Biochemist: Which surface of the target does this antibody Fv cover? The target is a DUF1330 domain-containing protein from Hyphomicrobiales, with this sequence: MPAYVVIEVEVTEPAAYEEYRSQVPATIQKHGGKPLARGFTERLEGDTPFDRMSVIEFPDAETARTWFGSDEVRILNAMRQKSARSSAKLIVPS

The starting heavy and light variable domains, numbered sequentially along each chain rather than by an antibody scheme, are: VH: QVQLQQPGTELVKPGASVKLSCKASGYTFTNHAMHWVKQRPGQGLEWIGHIEPKYDFTNYNEKFKRMATLTVDKSSSTAYMQLSSLTSEDSAVYYCARAHEYQEYIMDYWGQGTSVTVSS VL: EIQMTQTTSSLSASLGDRVTISCRASQDVFKFLNWYQQKPDGTVKLLIYYANNLQSGVPSRFSGSGSGTDYSLTISNLEQEDIATYFCQQDFLDPFTFGGGTKLEIK

Backbone model:
Amino acid sequence: MPAYVVIEVEVTEPAAYEEYRSQVPATIQKHGGKPLARGFTERLEGDTPFDRMSVIEFPDAETARTWFGSDEVRILNAMRQKSARSSAKLIVPS
Amino acid sequence: QVQLQQPGTELVKPGASVKLSCKASGYTFTNHAMHWVKQRPGQGLEWIGHIEPKYDFTNYNEKFKRMATLTVDKSSSTAYMQLSSLTSEDSAVYYCARAHEYQEYIMDYWGQGTSVTVSS
Amino acid sequence: EIQMTQTTSSLSASLGDRVTISCRASQDVFKFLNWYQQKPDGTVKLLIYYANNLQSGVPSRFSGSGSGTDYSLTISNLEQEDIATYFCQQDFLDPFTFGGGTKLEIK
Repeated sequence: MPAYVVIEVEVTEPAAYEEYRSQVPATIQKHGGKPLARGFTERLEGDTPFDRMSVIEFPDAETARTWFGSDEVRILNAMRQKSARSSAKLIVPS
Repeated sequence: QVQLQQPGTELVKPGASVKLSCKASGYTFTNHAMHWVKQRPGQGLEWIGHIEPKYDFTNYNEKFKRMATLTVDKSSSTAYMQLSSLTSEDSAVYYCARAHEYQEYIMDYWGQGTSVTVSS
Repeated sequence: EIQMTQTTSSLSASLGDRVTISCRASQDVFKFLNWYQQKPDGTVKLLIYYANNLQSGVPSRFSGSGSGTDYSLTISNLEQEDIATYFCQQDFLDPFTFGGGTKLEIK
């Protein structure tokens, strides 16, 4: 059952954020993830500060958790958290 | 109507710098990234980098990082690329291209290009 | 860096022909693949984005297909105005690289 990781950001330190962003796609590929969508968001409703979103599909929730918790990605996640207000969520198949 | 206005030609001596302009009109300038692309005959197109005016943020192809500098003037809706320490390898047409508002790497409108010739 | 290969650098076809231009990436680009048309006068236009979405204002005789590493642009019912060079580009990983181009001529 596919699982989905949704990452939302509001960039606060652009140069540092780009260093994170440029490295993340290779890690997704290594773990069998598929980037489905990315970009700036149009607000349809709500008032969160995030204006960018990425959606990544994984074969299952365990694969998504392994990717997110891997040593390489933990370093990248720290770079993201230092350079943006951000959330990351996993949509777990029922 | 979206327009990206670039000067047609620039003649430059080896070792000098040039600042290329790209004047945008017909859309909200700060809502769209601006990309720059180099074209030499026989080598095709090379992505140089982009600038996001909303965040005053730049991202460069490593190959061009030491010689290209991207800036914007929001008040005149103009993007600039400065190329420094030019050699004959830098003779090319340089395009500016606007990104789609929500798909920041999709270049949906292009300028006509500036032909830069580096010669002694 | 992802290499984009268009093995056919030039091709000739007759008016009304169906033409297919190929593009291969050195690794999976997950359909983050665009097609651009450059006319002889240097004018560049976006044709196709995300592998198979037709840009607004582009004639429906243009279509894109592919996934993984292999992508194609197809022009059905070739017209005189389709004389141009066609470039693929991946926008998955920095730097966002282009194929070498395929020059299309009408014989």

Structural biologist: It covers a helical stretch, from target P14 to Q29, and the strands beside it, including P35, R38, F40 and R52. Exposed prolines and the F40 ring offer nonpolar surface, while R21, R38 and R52 face acidic residues on the antibody. All the structures and binding effects we discuss are computed, not measured.

Biochemist: If we swap in heavy E101->V, does the binder hold onto the target any differently?

Structural biologist: Yes, it is predicted to lose hold badly. Heavy E101, in CDR-H3, only grazes target F40, yet with valine the model cannot place the antibody reliably. So slight a contact doesn't explain that; perhaps the glutamate supports the loop's shape. The starting design remains the current lead.

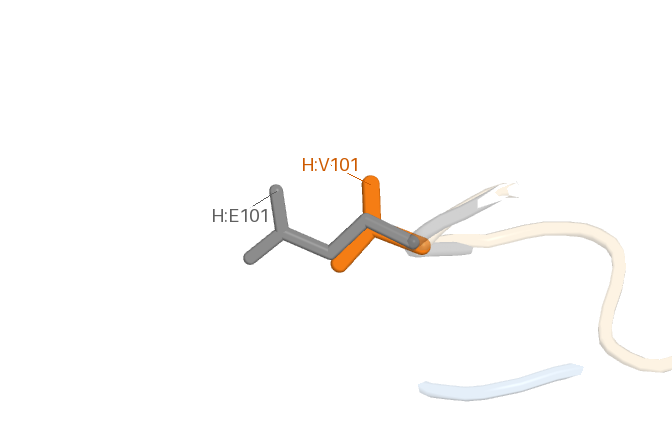
Heavy E101->V is overlaid on the earlier pose, with the old side chain gray and the new one orange; target residues, blue in these close-ups, are too distant to appear. These views use one predicted model apiece and draw its polar contacts as dashes; a bond that most other predictions lack is treated as absent in the text.

Biochemist: Would heavy Y55->D with heavy N59->L help or hurt the interaction?

Structural biologist: Hurt, and severely, by prediction. In CDR-H2, heavy Y55 rests on target F40 and hydrogen-bonds to D51, while heavy N59 hydrogen-bonds to target E18. The mutant has no dependable binding mode. Aspartate could repel D51, and leucine cannot bond to E18, so either might be responsible. Neither is kept.

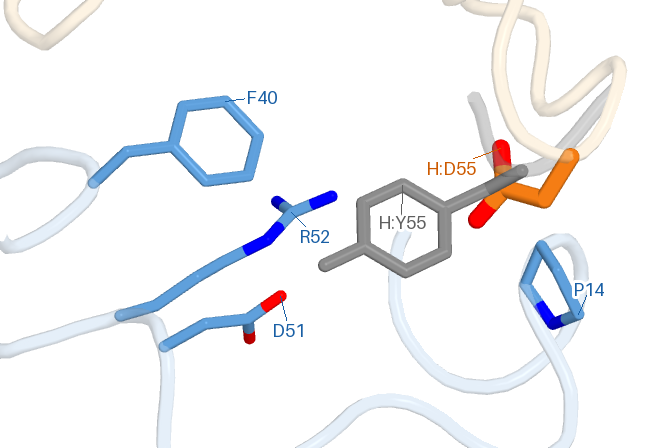
Heavy Y55->D is overlaid on the earlier pose near target P14, F40, D51 and R52.

Biochemist: After heavy E104->S and heavy Y105->R, does it bind more or less avidly?

Structural biologist: Much less avidly, the prediction suggests. Heavy E104 lies against target F40 and forms a salt bridge with R52; heavy Y105 hydrogen-bonds to target R21 and leans on R38. The mutant's placement is uncertain. Removing an acid and adding a base beside these arginines probably creates repulsion, though the effects can't be separated. The current lead stands.

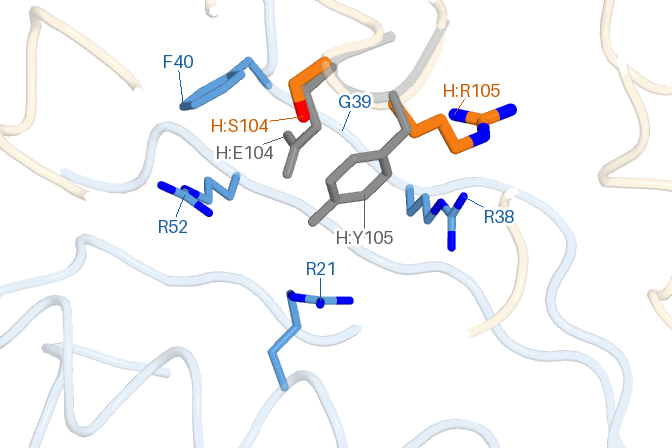
Heavy E104->S and Y105->R are overlaid on the earlier pose beside target R21, R38, F40 and R52.

Biochemist: Would heavy Y55->F with light D94->N make a stronger or a weaker candidate?

Structural biologist: Much stronger, as modelled. Heavy F55 gives up the tyrosine's contacts with target F40 and D51 and finds no consistent partner. In CDR-L3, light D94 forms a salt bridge with target R21 but sits near the like-charged E18; neutral N94 just brushes E18. Meanwhile heavy E104 picks up R21, and heavy Q103 and light Y50 gain hydrogen bonds to the target backbone at R38 and L36, respectively. Relieving the repulsion may let the interface settle, but neither mutation can take sole credit. Both enter the current lead.

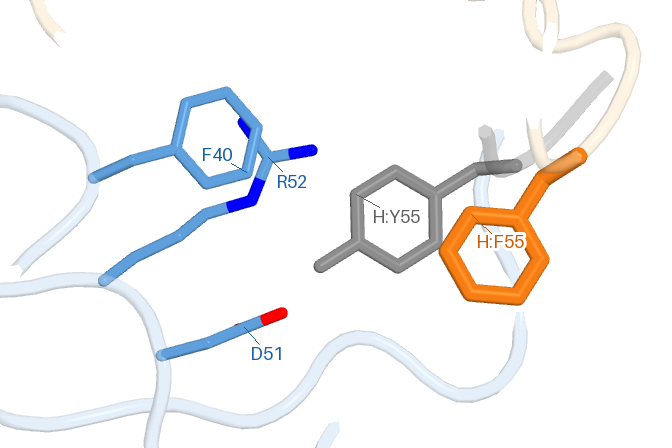
Heavy Y55->F is shown with target F40, D51 and R52.

Biochemist: Summarise the binding consequence of heavy Q103->W.

Structural biologist: Sharply reduced predicted binding. Heavy Q103 makes that hydrogen bond to the backbone of target R38, and with tryptophan no credible complex emerges. A bulky, rigid indole probably cannot fit where the slender amide reaches the strand. Glutamine stays.

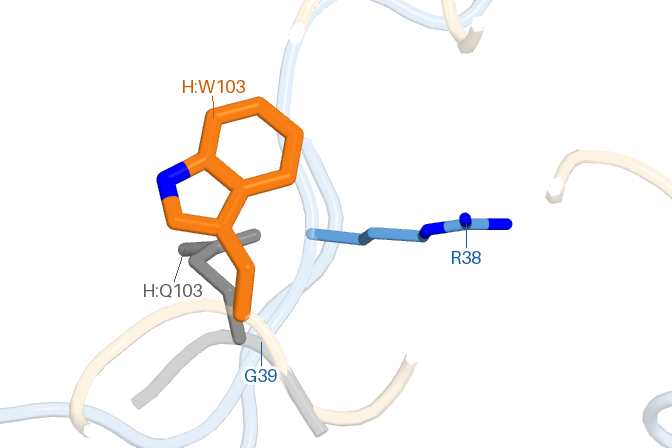
Heavy Q103->W is overlaid on the earlier pose next to target R38 and G39.

Biochemist: With heavy Y102->V, does the binder hold on any differently?

Structural biologist: Yes, its computed hold is far weaker. Heavy Y102 stretches across target F40, T41 and E42, and its backbone hydrogen-bonds to that of F40. With valine the docking becomes unreliable. A short, branched side chain cannot cover that surface and may also disturb the backbone pairing, so tyrosine stays.

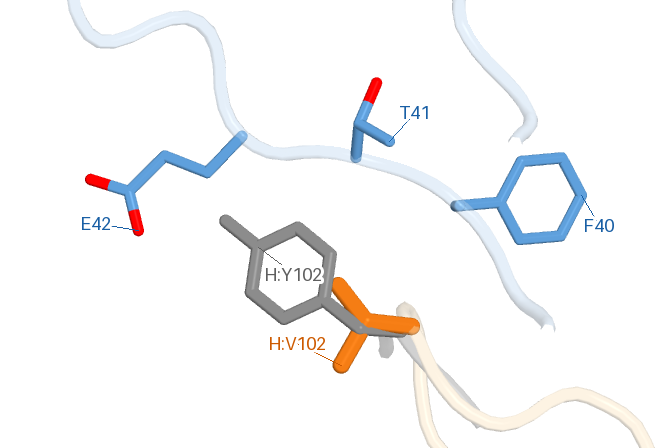
Heavy Y102->V is shown with target F40, T41 and E42.

Biochemist: Would light F92->Y help or hurt?

Structural biologist: It is predicted to help greatly. Light F92 sits against target P25 and P35, with a backbone hydrogen bond to R38. Tyrosine keeps the proline contacts, which suit an aromatic ring, but drops that bond. These contacts don't explain the gain, though the added hydroxyl could suit the polar surroundings near target Q29. Light Y92 joins the current lead.

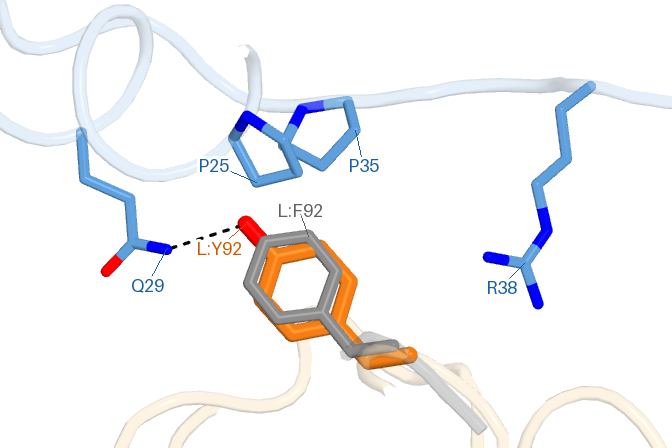
Light F92->Y is shown among target P25, Q29, P35 and R38.

Biochemist: After heavy T58->G, is binding more or less avid?

Structural biologist: More avid, according to the prediction. Neither threonine nor glycine at this CDR-H2 position touches the target consistently, but nearby heavy F55 now rests on target V11. Glycine allows more backbone conformations, so it may let the loop bring that ring in. It is carried forward.

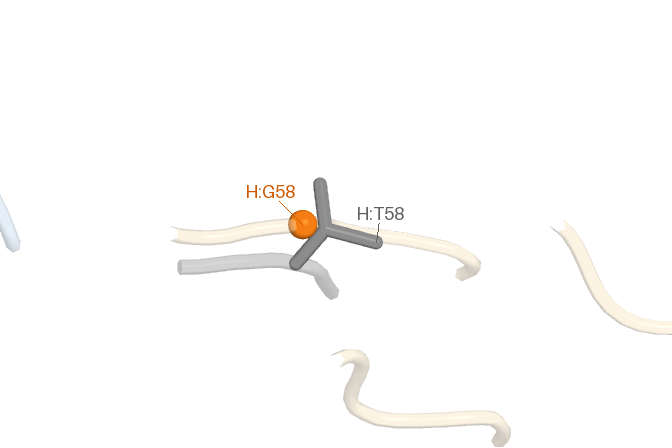
Heavy T58->G is shown with no target residue near enough to draw.

Biochemist: Is light F32->H with light Y50->G a stronger or a weaker candidate?

Structural biologist: Far weaker, computationally. Light F32, in CDR-L1, contacts target P35 and R38, whereas histidine keeps only R38. In CDR-L2, glycine loses the hydrogen bond from light Y50 to the backbone of target L36. Light Y92 regains its backbone bond to R38 but slips off P25 and Q29, which it touches in the current lead. Thinner aromatic cover is a plausible cause, with the blame unassigned. Both mutations are dropped.

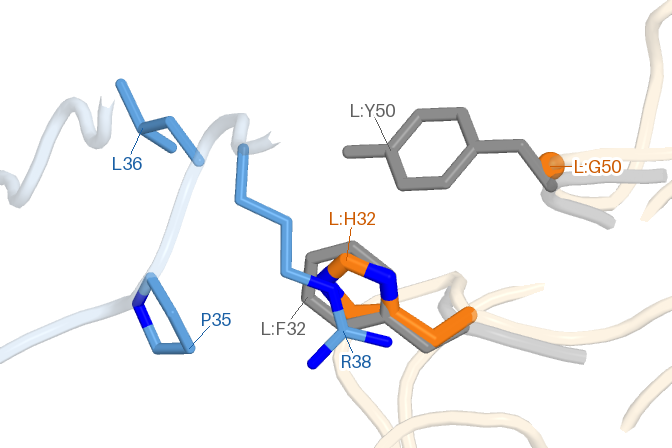
Light F32->H and Y50->G are shown with target P35, L36 and R38.

Biochemist: What is the binding consequence of light F30->D with light Y92->F?

Structural biologist: Greatly reduced binding is expected. Light F30 spans target Q29, K34 and P35; aspartate keeps P35 and hydrogen-bonds to Q29, but leaves K34. In the current lead, light Y92 also hydrogen-bonds to Q29, and phenylalanine loses both that bond and P35. New hydrogen bonds from light D28 to target Q29 and light Y50 to the P35 backbone don't compensate. This fits the earlier preference for tyrosine at light 92, but leaves the aspartate's share unknown. The current lead is unchanged.

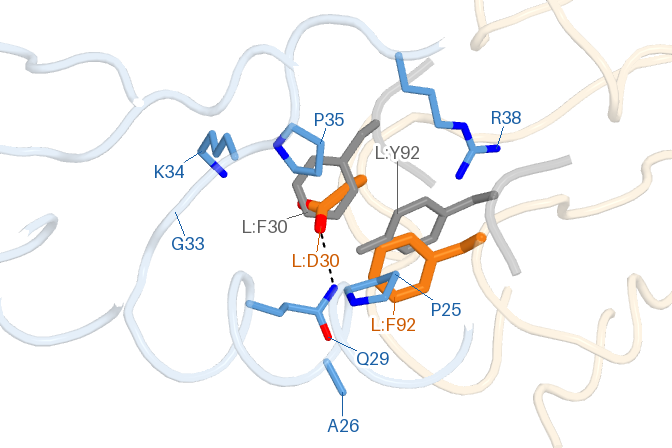
Light F30->D and Y92->F are shown with target P25, Q29, K34, P35 and R38.

Biochemist: If we swap in heavy Y105->F, does the hold change?

Structural biologist: Not really; it is modelled as about the same. The ring still leans on target R38, and only the hydrogen bond to R21 goes. That bond seems dispensable, perhaps because heavy E104 also engages R21. With nothing gained, the current lead keeps tyrosine.

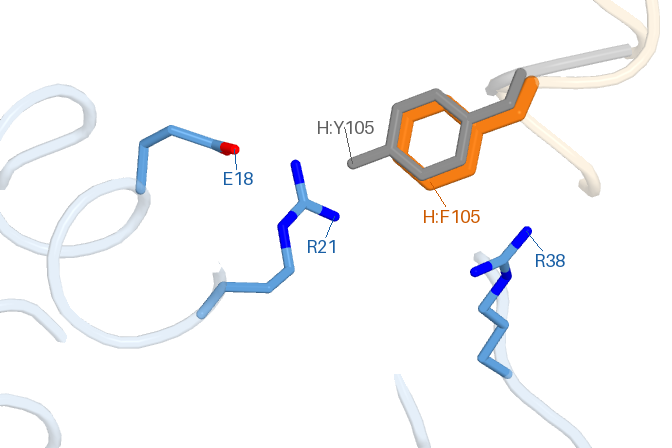
Heavy Y105->F is shown with target E18, R21 and R38.

Biochemist: Would light Y92->R help or hurt?

Structural biologist: The prediction says it hurts badly. Tyrosine lies across target P25, Q29 and P35 and bonds to Q29, while the arginine mutant has no trustworthy placement. It probably suffers both from losing a flat ring against the prolines and from bringing positive charge near target R38. We keep tyrosine.

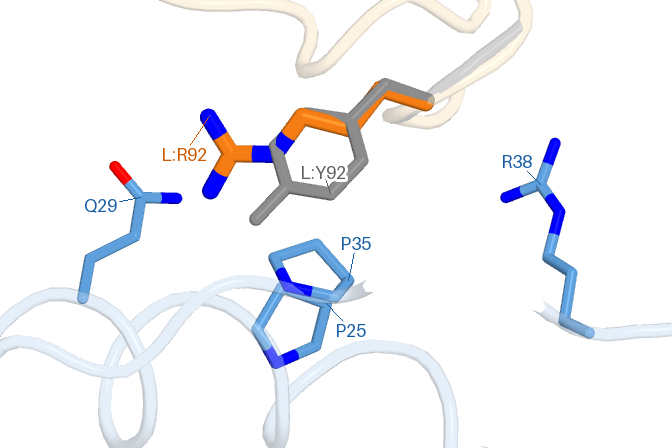
Light Y92->R is overlaid on the earlier pose among target P25, Q29, P35 and R38.

Biochemist: After heavy F57->I and heavy Y102->M, does it bind more or less avidly?

Structural biologist: Far less avidly, as computed. Heavy F57 covers target P14, A15 and E18 on the helix, but isoleucine reaches only P14. Heavy M102 preserves the backbone pairing and the contacts with target F40 and E42, yet loses T41. Heavy F55 also leaves target V11. Both replacements are hydrophobic, so the rings' breadth seems to matter, although we can't apportion the loss. Neither is kept.

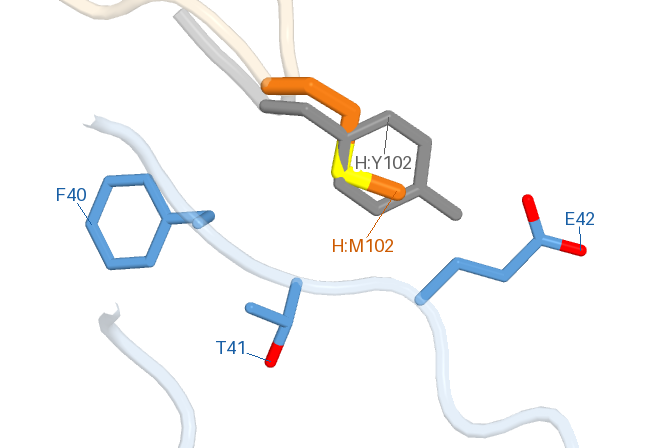
Heavy Y102->M is shown with target F40, T41 and E42.

Biochemist: Would heavy Y105->N with light Y50->F be a stronger or a weaker candidate?

Structural biologist: Neither; the two designs are predicted to be about equivalent. Heavy N105 loses the bond to target R21 and only skims R38. Light F50, lacking the hydroxyl, just grazes target L36. Light Y92 trades its P25 contact for a backbone bond to R38. Apparently even the ring at heavy 105 is optional, at least in this pairing. The current lead stands.

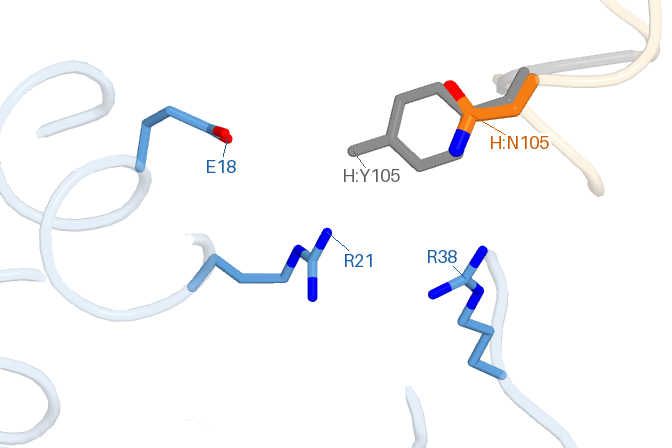
Heavy Y105->N is shown with target E18, R21 and R38.

Biochemist: Summarise the consequence of light Y50->T.

Structural biologist: Essentially unaltered predicted binding. Threonine loses the hydrogen bond to the backbone of target L36 and makes no lasting contact, so that bond appears to add little. This points toward light F32->H in the earlier pair, although glycine at light 50 could carry its own cost. Tyrosine stays.

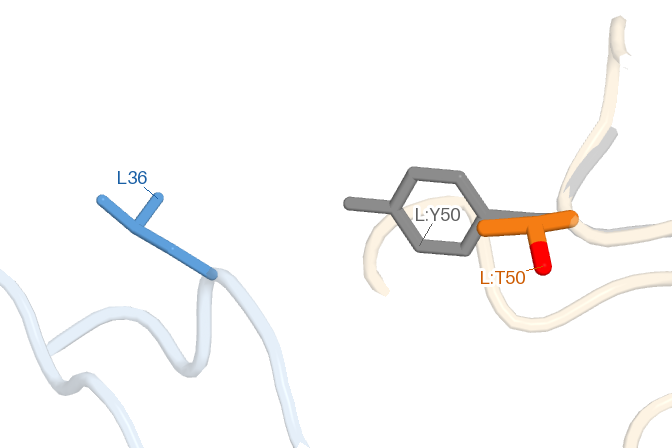
Light Y50->T is shown with target L36.

Biochemist: Which design is best overall?

Structural biologist: The one with heavy Y55->F, heavy T58->G, light F92->Y and light D94->N. It is predicted to bind far better than the start, with a confidently modelled interface. Its sequence is: VH: QVQLQQPGTELVKPGASVKLSCKASGYTFTNHAMHWVKQRPGQGLEWIGHIEPKFDFGNYNEKFKRMATLTVDKSSSTAYMQLSSLTSEDSAVYYCARAHEYQEYIMDYWGQGTSVTVSS VL: EIQMTQTTSSLSASLGDRVTISCRASQDVFKFLNWYQQKPDGTVKLLIYYANNLQSGVPSRFSGSGSGTDYSLTISNLEQEDIATYFCQQDYLNPFTFGGGTKLEIK

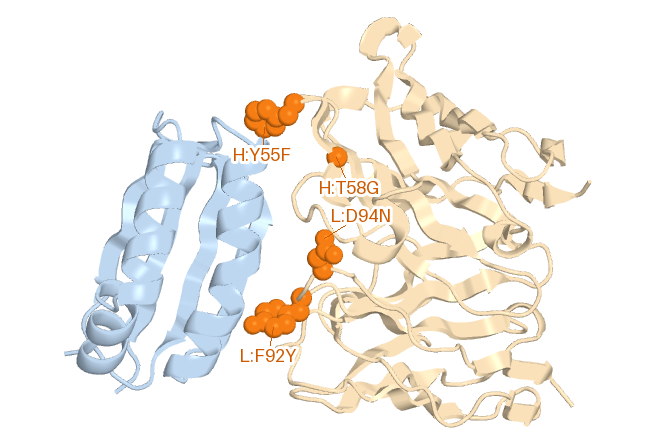
The final complex has the target in pale blue, the binder in pale orange and the side chains that differ from the start as orange spheres.

Biochemist: So what does this target want from a binder?

Structural biologist: The predictions favor aromatic rings over its exposed nonpolar patches. The clearest cases are tyrosine at light 92, against target P25, Q29 and P35, and tyrosine at heavy 102, along target F40 to E42. Phenylalanines at light 30 and 32 around target P35, and at heavy 57 on the helix, also look worth keeping, though that evidence comes from paired mutations. Glycine is favored at heavy 58, with heavy F55 reaching target V11 and P14.

They also favor glutamine at heavy 103 for the target's R38 backbone, and glutamate at heavy 101 despite its slight contact. The best design meets target R21, R38 and R52 with the acids heavy E52, heavy E104 and light D91, and puts neutral heavy N59 and light N94 near target E18. Heavy 105 and light 50 look more tolerant. What the predictions suggest avoiding is positive charge near the target's arginines, acids beside its acids, bulk at heavy 103, and smaller side chains in place of the key rings.